Designing a minibinder against a Methanosphaerula cupin

The target is a cupin 2 conserved barrel domain protein from Methanosphaerula palustris.

Target sequence: MIYDTATSPYIRVMDNSLLCELIHPGKTQDDIKIRYRLAHVFVLKGESTLPRLLKNSAEVYYMIRGQGLMHIDEQADSIDAGQAVVIPAGSVQFISNTGEKDLEFLAIVDPMWDKADEICIPCNR

The binder is a 68-residue miniprotein that meets it with two helices.

Starting sequence: GKKSEKKIAERIYKTFQKSFKKTMERLEEKKENSGDSDPAEKELEALKKEYKQYEKQMEERLKELDNQ

In silico complex, binder last:
């Protein structure tokens, strides 16, 4: 089965990013054996995601385009296209777009993302 | 419940505060050492303003959790 950003919606999610959920094993009729959620994400120029954590899932970003400042707990490091970062379960995370283009990346959440697992403040609604 | 949410929210807030402080100190030091001009200063100030806004929003949310 082929999943395509052209036919799946981007939505503004809890952490203020624009996210297209491409593959979620718990939301598909297909019996896929993978246990992670794959999403394609934009953080627009001049924006950052809001601070949050996942209680039980790790997250991996693979950066496709743009430049960011990746915060994991108390540390922040520059992150660029072609790099990947692992955010451990329970770590506080947010990423700032520090470049001139939209920041574009893949986000993998393992085990698959669940709304009840995510704690985000100052997030609204 | 509410106690668990508040404890996690407080940890996110304190963690953010530490990251904000460390990040700003490092970026200010880099700016001074590189001799960068107005564009780097503008970007640093914009980021600082955004993070201060997040900090304020988290404080308000924590206050709401205290009040029920």

The site on the target spans strand residues H71, F94 and S96 and several loops, which offer nonpolar side chains (L50, P51, L53, V92, I119, I121) and polar ones (S48, D73, E74). Every structure and binding effect described here is computed rather than measured. Each design is made from, and compared with, the best so far, called the parent sequence. Substitutions are always in the binder.

1. What happens with I12->W + Y54->L? On helix 1, I12 nestles among target P51, L53, V92, I119 and I121. On helix 2, Y54 lies against target S48, L50 and P51 and hydrogen-bonds to the S48 backbone. Prediction: The design ranks far lower, and the model cannot place it reliably. Tryptophan may be too bulky for the space isoleucine fills, but the two substitutions cannot be judged separately.

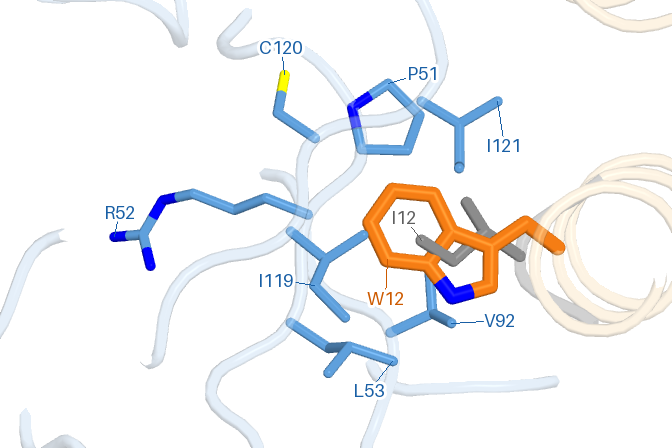
I12->W beside target P51, L53, V92, I119 and I121, with the old side chain gray, the new one orange and target residues blue. Throughout, dashed lines are the polar contacts of just the one model drawn; a bond that most other predictions lack is treated as absent in the text.

2. How does Y51->Q fare? This helix 2 tyrosine rests against target H71 and F94 and hydrogen-bonds to H71 and S96. Prediction: It is expected to reduce affinity greatly, and no dependable binding mode emerges. Glutamine can form hydrogen bonds, but probably lacks the reach and flat ring that suit these strands.

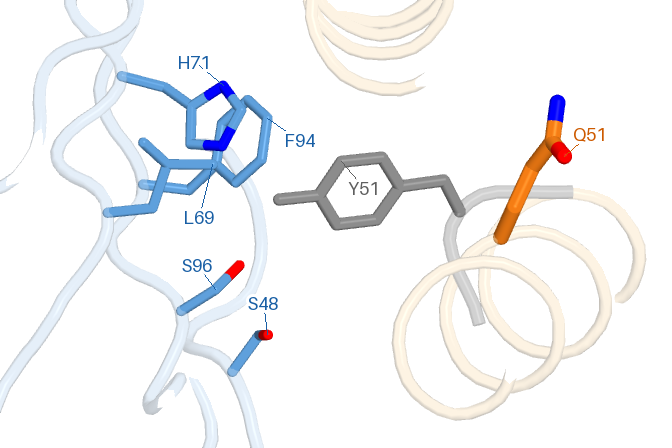
Y51->Q with target H71, F94 and S96.

3. What about F16->Y + K18->Y, both on helix 1? F16 contacts target P51 and F94, while K18 forms a salt bridge with target E74. Prediction: Computed affinity is much lower, with the binder's position uncertain. Adding a hydroxyl to a nonpolar contact and removing a charge pair could each contribute.

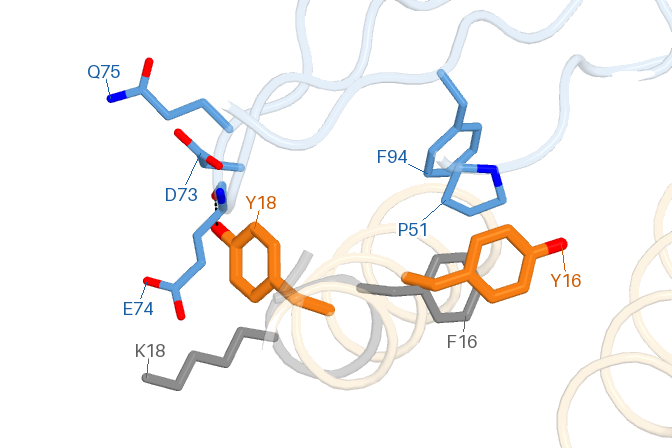
F16->Y + K18->Y near target P51, E74 and F94.

4. What follows from Y51->F, which deletes only a hydroxyl? The tyrosine hydrogen-bonds to target H71 and S96, its ring beside H71 and F94. Prediction: The substitution is predicted to be deleterious. F51 touches target S48 and F94 but makes neither hydrogen bond, and binder S19 trades contact with target E74 for F94. Since the penalty is smaller than with glutamine, both ring and hydroxyl seem to matter.

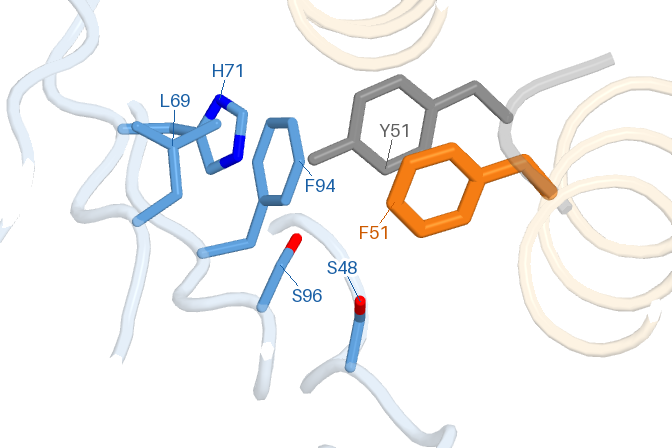
Y51->F among target S48, H71, F94 and S96.

5. Where does R11->T + T15->N rank? On helix 1, R11 hydrogen-bonds to the backbone of target G90, and T15 sits against target D73 and V92. Prediction: It ranks far below the parent sequence and yields no trustworthy complex. Asparagine lacks the threonine methyl group that may suit V92, though shortening residue 11 could also be responsible.

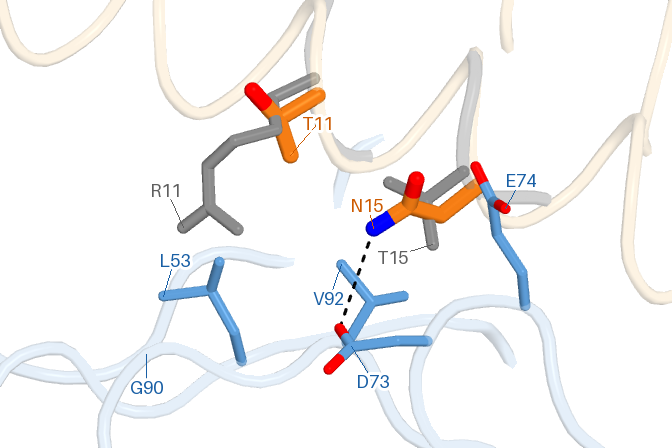
R11->T + T15->N near target D73, G90 and V92.

6. What should we expect of I12->V + F16->S? I12 occupies the patch formed by target P51, L53, V92, I119 and I121, and F16 covers neighbouring P51 and F94. Prediction: Expected affinity is far lower, and the binder has no well-defined placement. Together the substitutions probably strip too much nonpolar surface from helix 1.

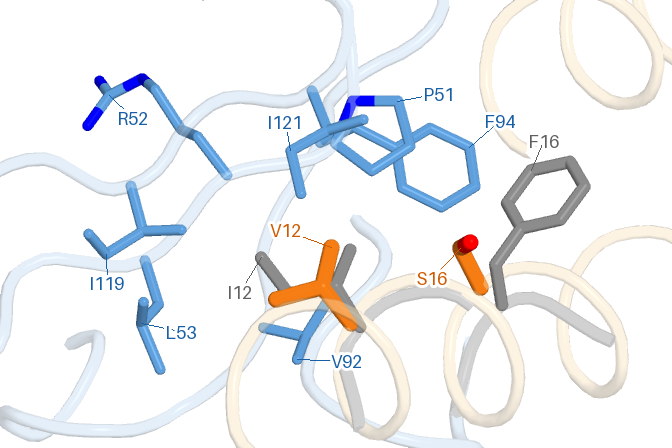
I12->V + F16->S with target P51, L53, V92, F94, I119 and I121.

7. How does E50->Q + Y54->N compare? On helix 2, E50 hydrogen-bonds to the side chain and backbone of target S48. Y54 bonds to the same backbone and touches target L50 and P51. Prediction: The pair is predicted to be neutral and is not kept. Q50 lies along target G46, E47 and S48 and bonds to the N97 backbone, while N54 bonds to the S48 and T49 backbones and still meets L50. Amides suit exposed loop backbone, so these interactions may offset the lost ring, although contacts also shift elsewhere.

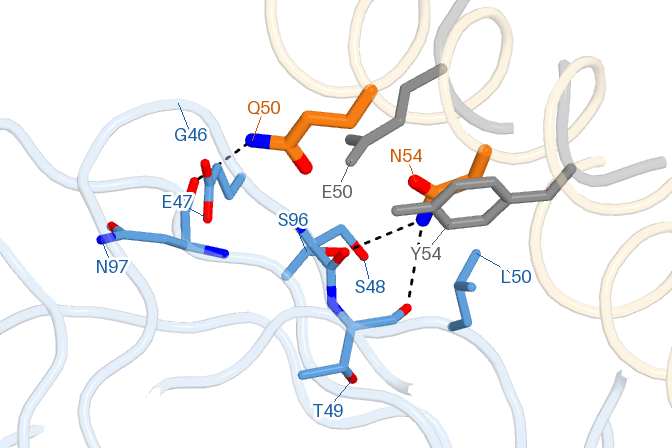
E50->Q + Y54->N along target G46 through L50 and N97.

8. What does A9->K do? This small helix 1 residue touches target I121. Prediction: It is expected to enhance affinity, and the design becomes the parent sequence. K9 reaches target I119 as well as I121, while binder E5 gains contact with I119 and binder L62 with I121. Lysine's long hydrocarbon stem probably covers these isoleucines while leaving its charged tip exposed.

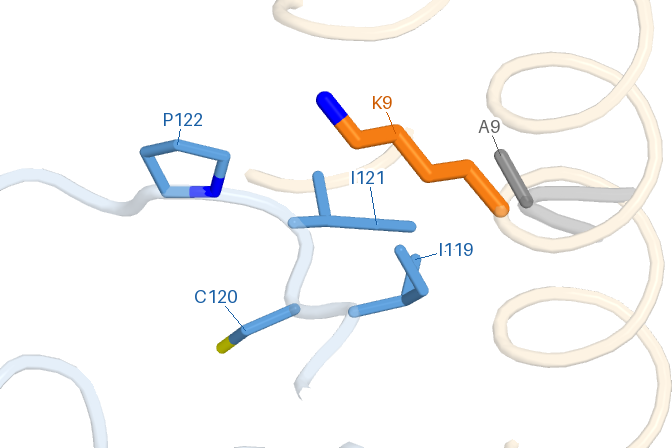
A9->K beside target I119, C120, I121 and P122.

9. What comes of E5->A + L47->Y? E5 on helix 1 leans against target I119, while L47 on helix 2 only grazes target S48, L69 and S96. Prediction: This design ranks much lower. A5 merely brushes target R125, and Y47 meets target L69 and hydrogen-bonds to H71. Binder K9 gains backbone hydrogen bonds, but binder T23 and R26 lose target H71 and A76, respectively. The larger ring may displace part of helix 1, or trimming E5 may be costly.

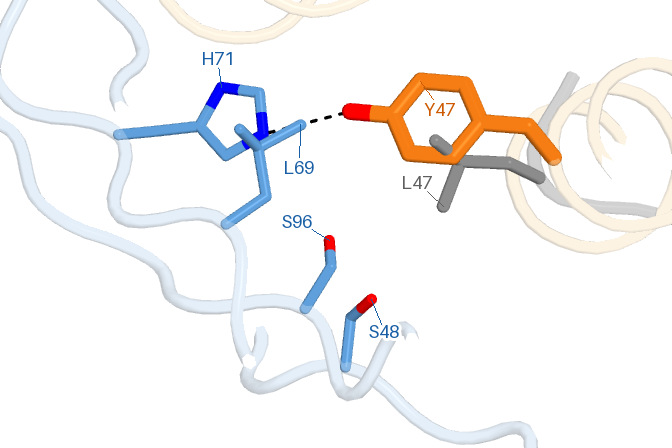
L47->Y near target S48, L69, H71 and S96.

10. And F16->A + Y54->S? F16 lies against target P51 and F94, and Y54 against target S48 and L50, with a hydrogen bond to the S48 backbone. Prediction: The pair is predicted to be strongly deleterious. A16 keeps the same neighbours, but S54 makes no lasting contact, and binder Y51 loses target F94. Removing both rings likely leaves the interface poorly filled.

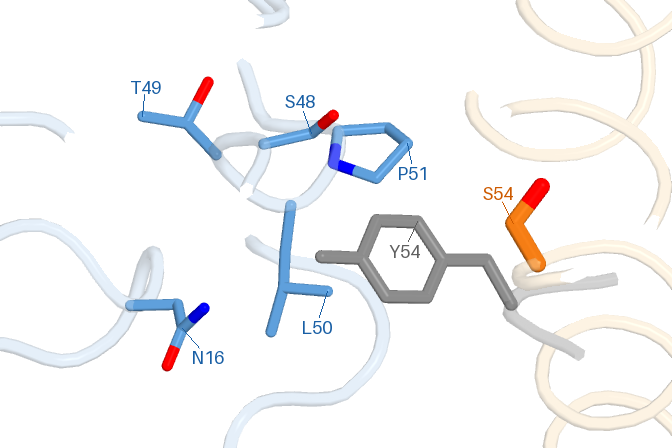
Y54->S with target S48, T49, L50 and P51.

11. How does K9->F perform? The lysine stretches across target I119 and I121. Prediction: Modelled affinity is far lower, and no reliable complex is found. Although these neighbours are nonpolar, a broad, rigid ring may not fit where a flexible chain or a small alanine does.

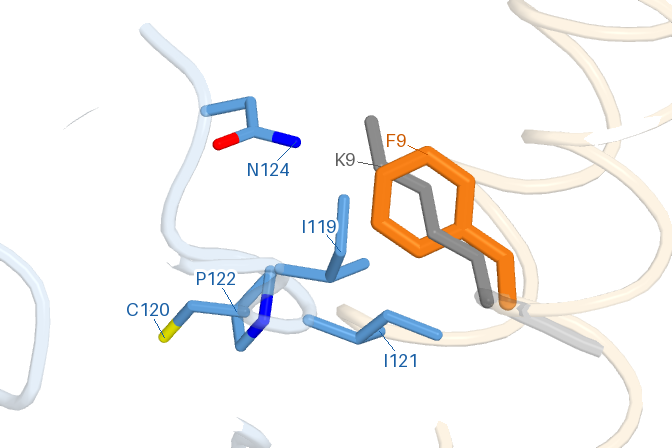
K9->F beside target I119, C120 and I121.

12. What is the effect of M58->L? This helix 2 methionine spans target P51 and I121. Prediction: It is expected to reduce affinity sharply. L58 retains both partners and binder Y13 gains target I121, yet binder Y51 loses its hydrogen bond and contact with target H71. Branched leucine may seat the helix differently from flexible methionine, with consequences two turns away.

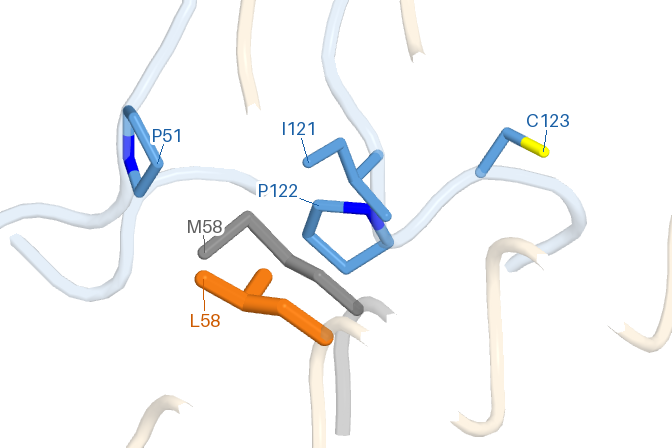
M58->L near target P51, I121 and P122.

13. What if we make R61->A? Near the end of helix 2, R61 touches target I121 and hydrogen-bonds to target N124. Prediction: Computed affinity is essentially unchanged, and the parent sequence stays. A61 still meets I121 but loses the hydrogen bond, which suggests that this bond to the target's tail adds little.

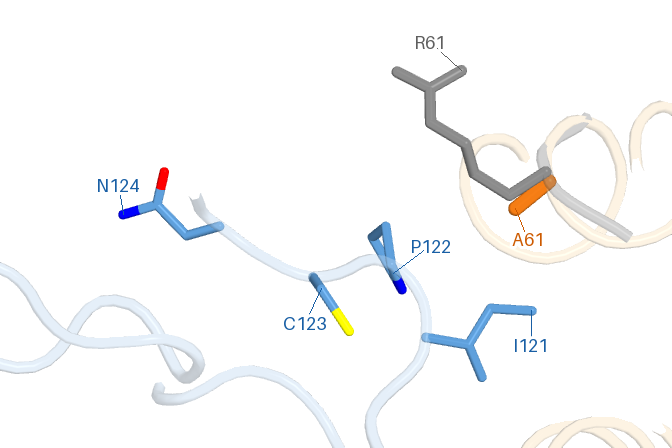
R61->A with target I121 through N124.

14. Where does K9->V land? The lysine's contacts are again target I119 and I121. Prediction: The design ranks far lower, and its docking is too uncertain to interpret. Valine branches close to the backbone and favors helices less than lysine or alanine does, so it may disturb helix 1 or its fit.

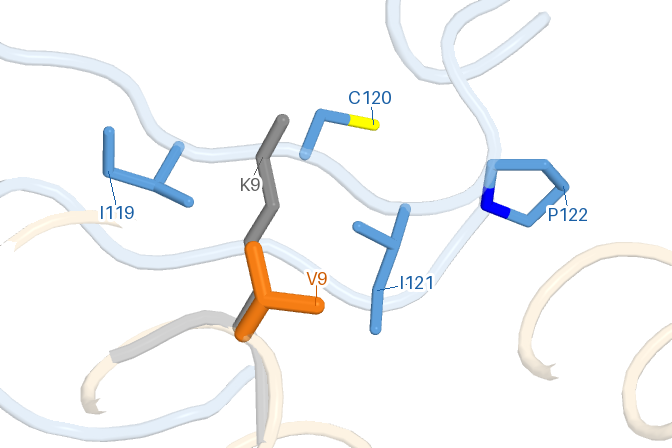
K9->V beside target I119 through P122.

15. What happens with R11->M + Y54->N? R11 hydrogen-bonds to the target G90 backbone, while Y54 bonds to the target S48 backbone and touches S48 and L50. Prediction: The pair is predicted to be beneficial and joins K9 in the parent sequence. Both backbone bonds disappear, but M11 settles against target V92, N54 keeps L50, and binder Y51 adds close contact with target S96. Methionine plausibly extends the nonpolar face of helix 1, although neither substitution is tested alone.

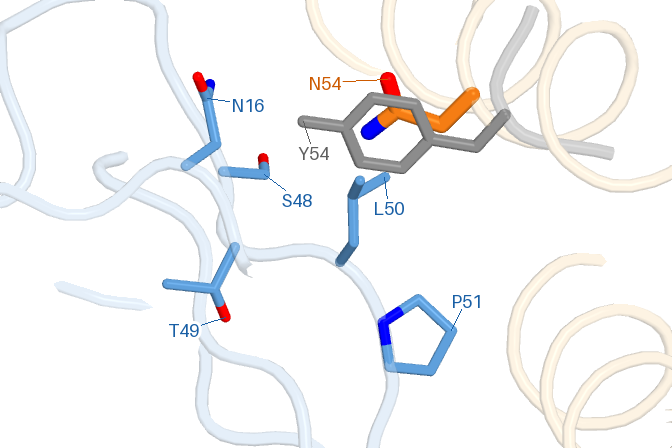
Y54->N near target S48, T49, L50 and P51.

16. What does F16->Y do by itself? The phenylalanine rests against target P51 and F94. Prediction: Expected affinity is much lower. Y16 keeps those neighbours, but binder Y51 loses contact with target H71 and F94, along with its hydrogen bond to H71. The added hydroxyl seems hard to accommodate without dislodging Y51, which shares F94 with residue 16.

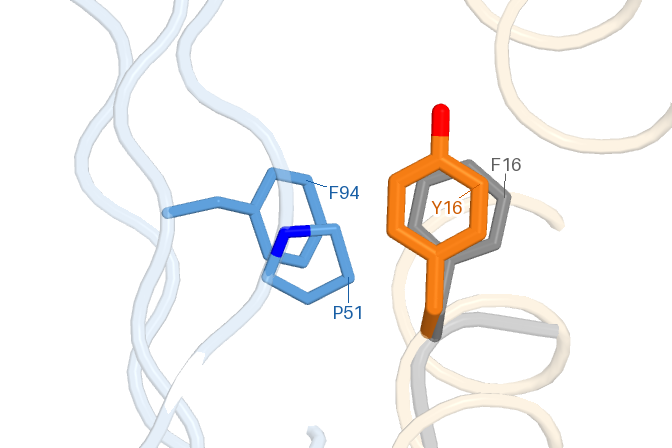
F16->Y against target P51 and F94.

17. How about F16->Y + K42->R? F16 meets target P51 and F94, whereas K42 on helix 2 has no persistent partner. Prediction: The combination ranks far lower. Y16 holds the same contacts, R42 stays unengaged, and binder Y51 again parts from target H71. A new hydrogen bond from binder N54 to target S48 does not appear to compensate. Given the previous design, Y16 is the likely cause.

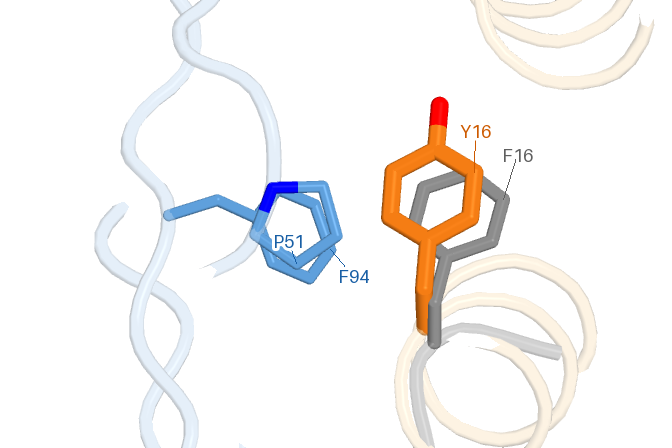
F16->Y with target P51 and F94.

18. What results from the charge reversal E43->K? On helix 2, E43 lies near target E100, which is also negative. Prediction: The substitution is predicted to be neutral and is not carried forward. K43 removes the like-charge pairing but finds no stable partner. Water may already screen the repulsion at this edge of the interface.

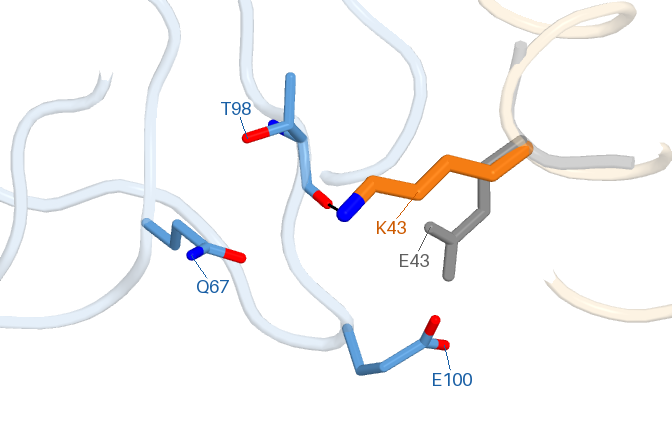
E43->K near target Q67, T98 and E100.

19. How does K9->I fare? In the present parent sequence, K9 runs along target I119, C120 and I121 and hydrogen-bonds to the C123 backbone. Prediction: It is expected to reduce affinity greatly. I9 touches only I121, and binder E5, Y51 and L62 lose close contact with target I119, S96 and I121, respectively. Like valine, isoleucine probably puts bulk too near the helix, and it lacks lysine's reach and polar tip.

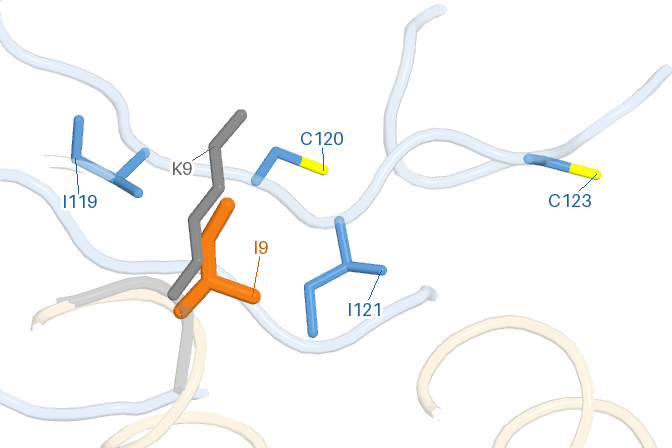
K9->I beside target I119, C120, I121 and C123.

The best overall is design 15, which carries A9->K + R11->M + Y54->N. It ranks far higher than the starting sequence, and its interface is modelled with confidence.

Final sequence: GKKSEKKIKEMIYKTFQKSFKKTMERLEEKKENSGDSDPAEKELEALKKEYKQNEKQMEERLKELDNQ

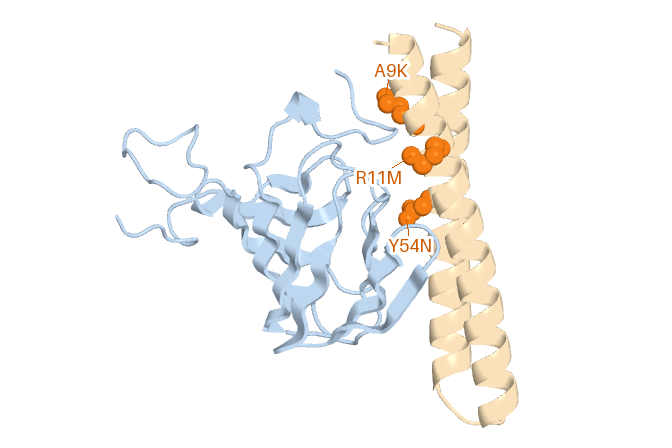
The whole final complex, with the target pale blue, the binder pale orange and the side chains that differ from the start as orange spheres.

What, then, does this target want from a binder? On helix 1, the predictions favor a closely fitted nonpolar face, with I12 among target P51, L53, V92 and I119, and phenylalanine at 16 against target P51 and F94. At position 9 they favor lysine, whose slender chain follows target I119 and I121 and can bond to nearby backbone. Binder T15 and M11 cover target V92, while binder K18 and K22 pair with target E74. The evidence for positions 11, 12, 15 and 18 comes only from paired substitutions, and K22 is untested.

On helix 2, the predictions favor tyrosine at 51, with its ring on target F94 and its hydroxyl bonded to H71 and S96, and flexible methionine at 58 between target P51 and I121. Position 54 accepts asparagine in both pairings tried, while reversing the charge at 43 or trimming 61 makes little difference.

The predictions argue against valine, isoleucine or phenylalanine at 9, tyrosine at 16, leucine at 58, and glutamine or phenylalanine at 51. Even a conservative substitution can keep its own contacts yet pull binder Y51 away from target H71, so each needs to be judged across the whole interface.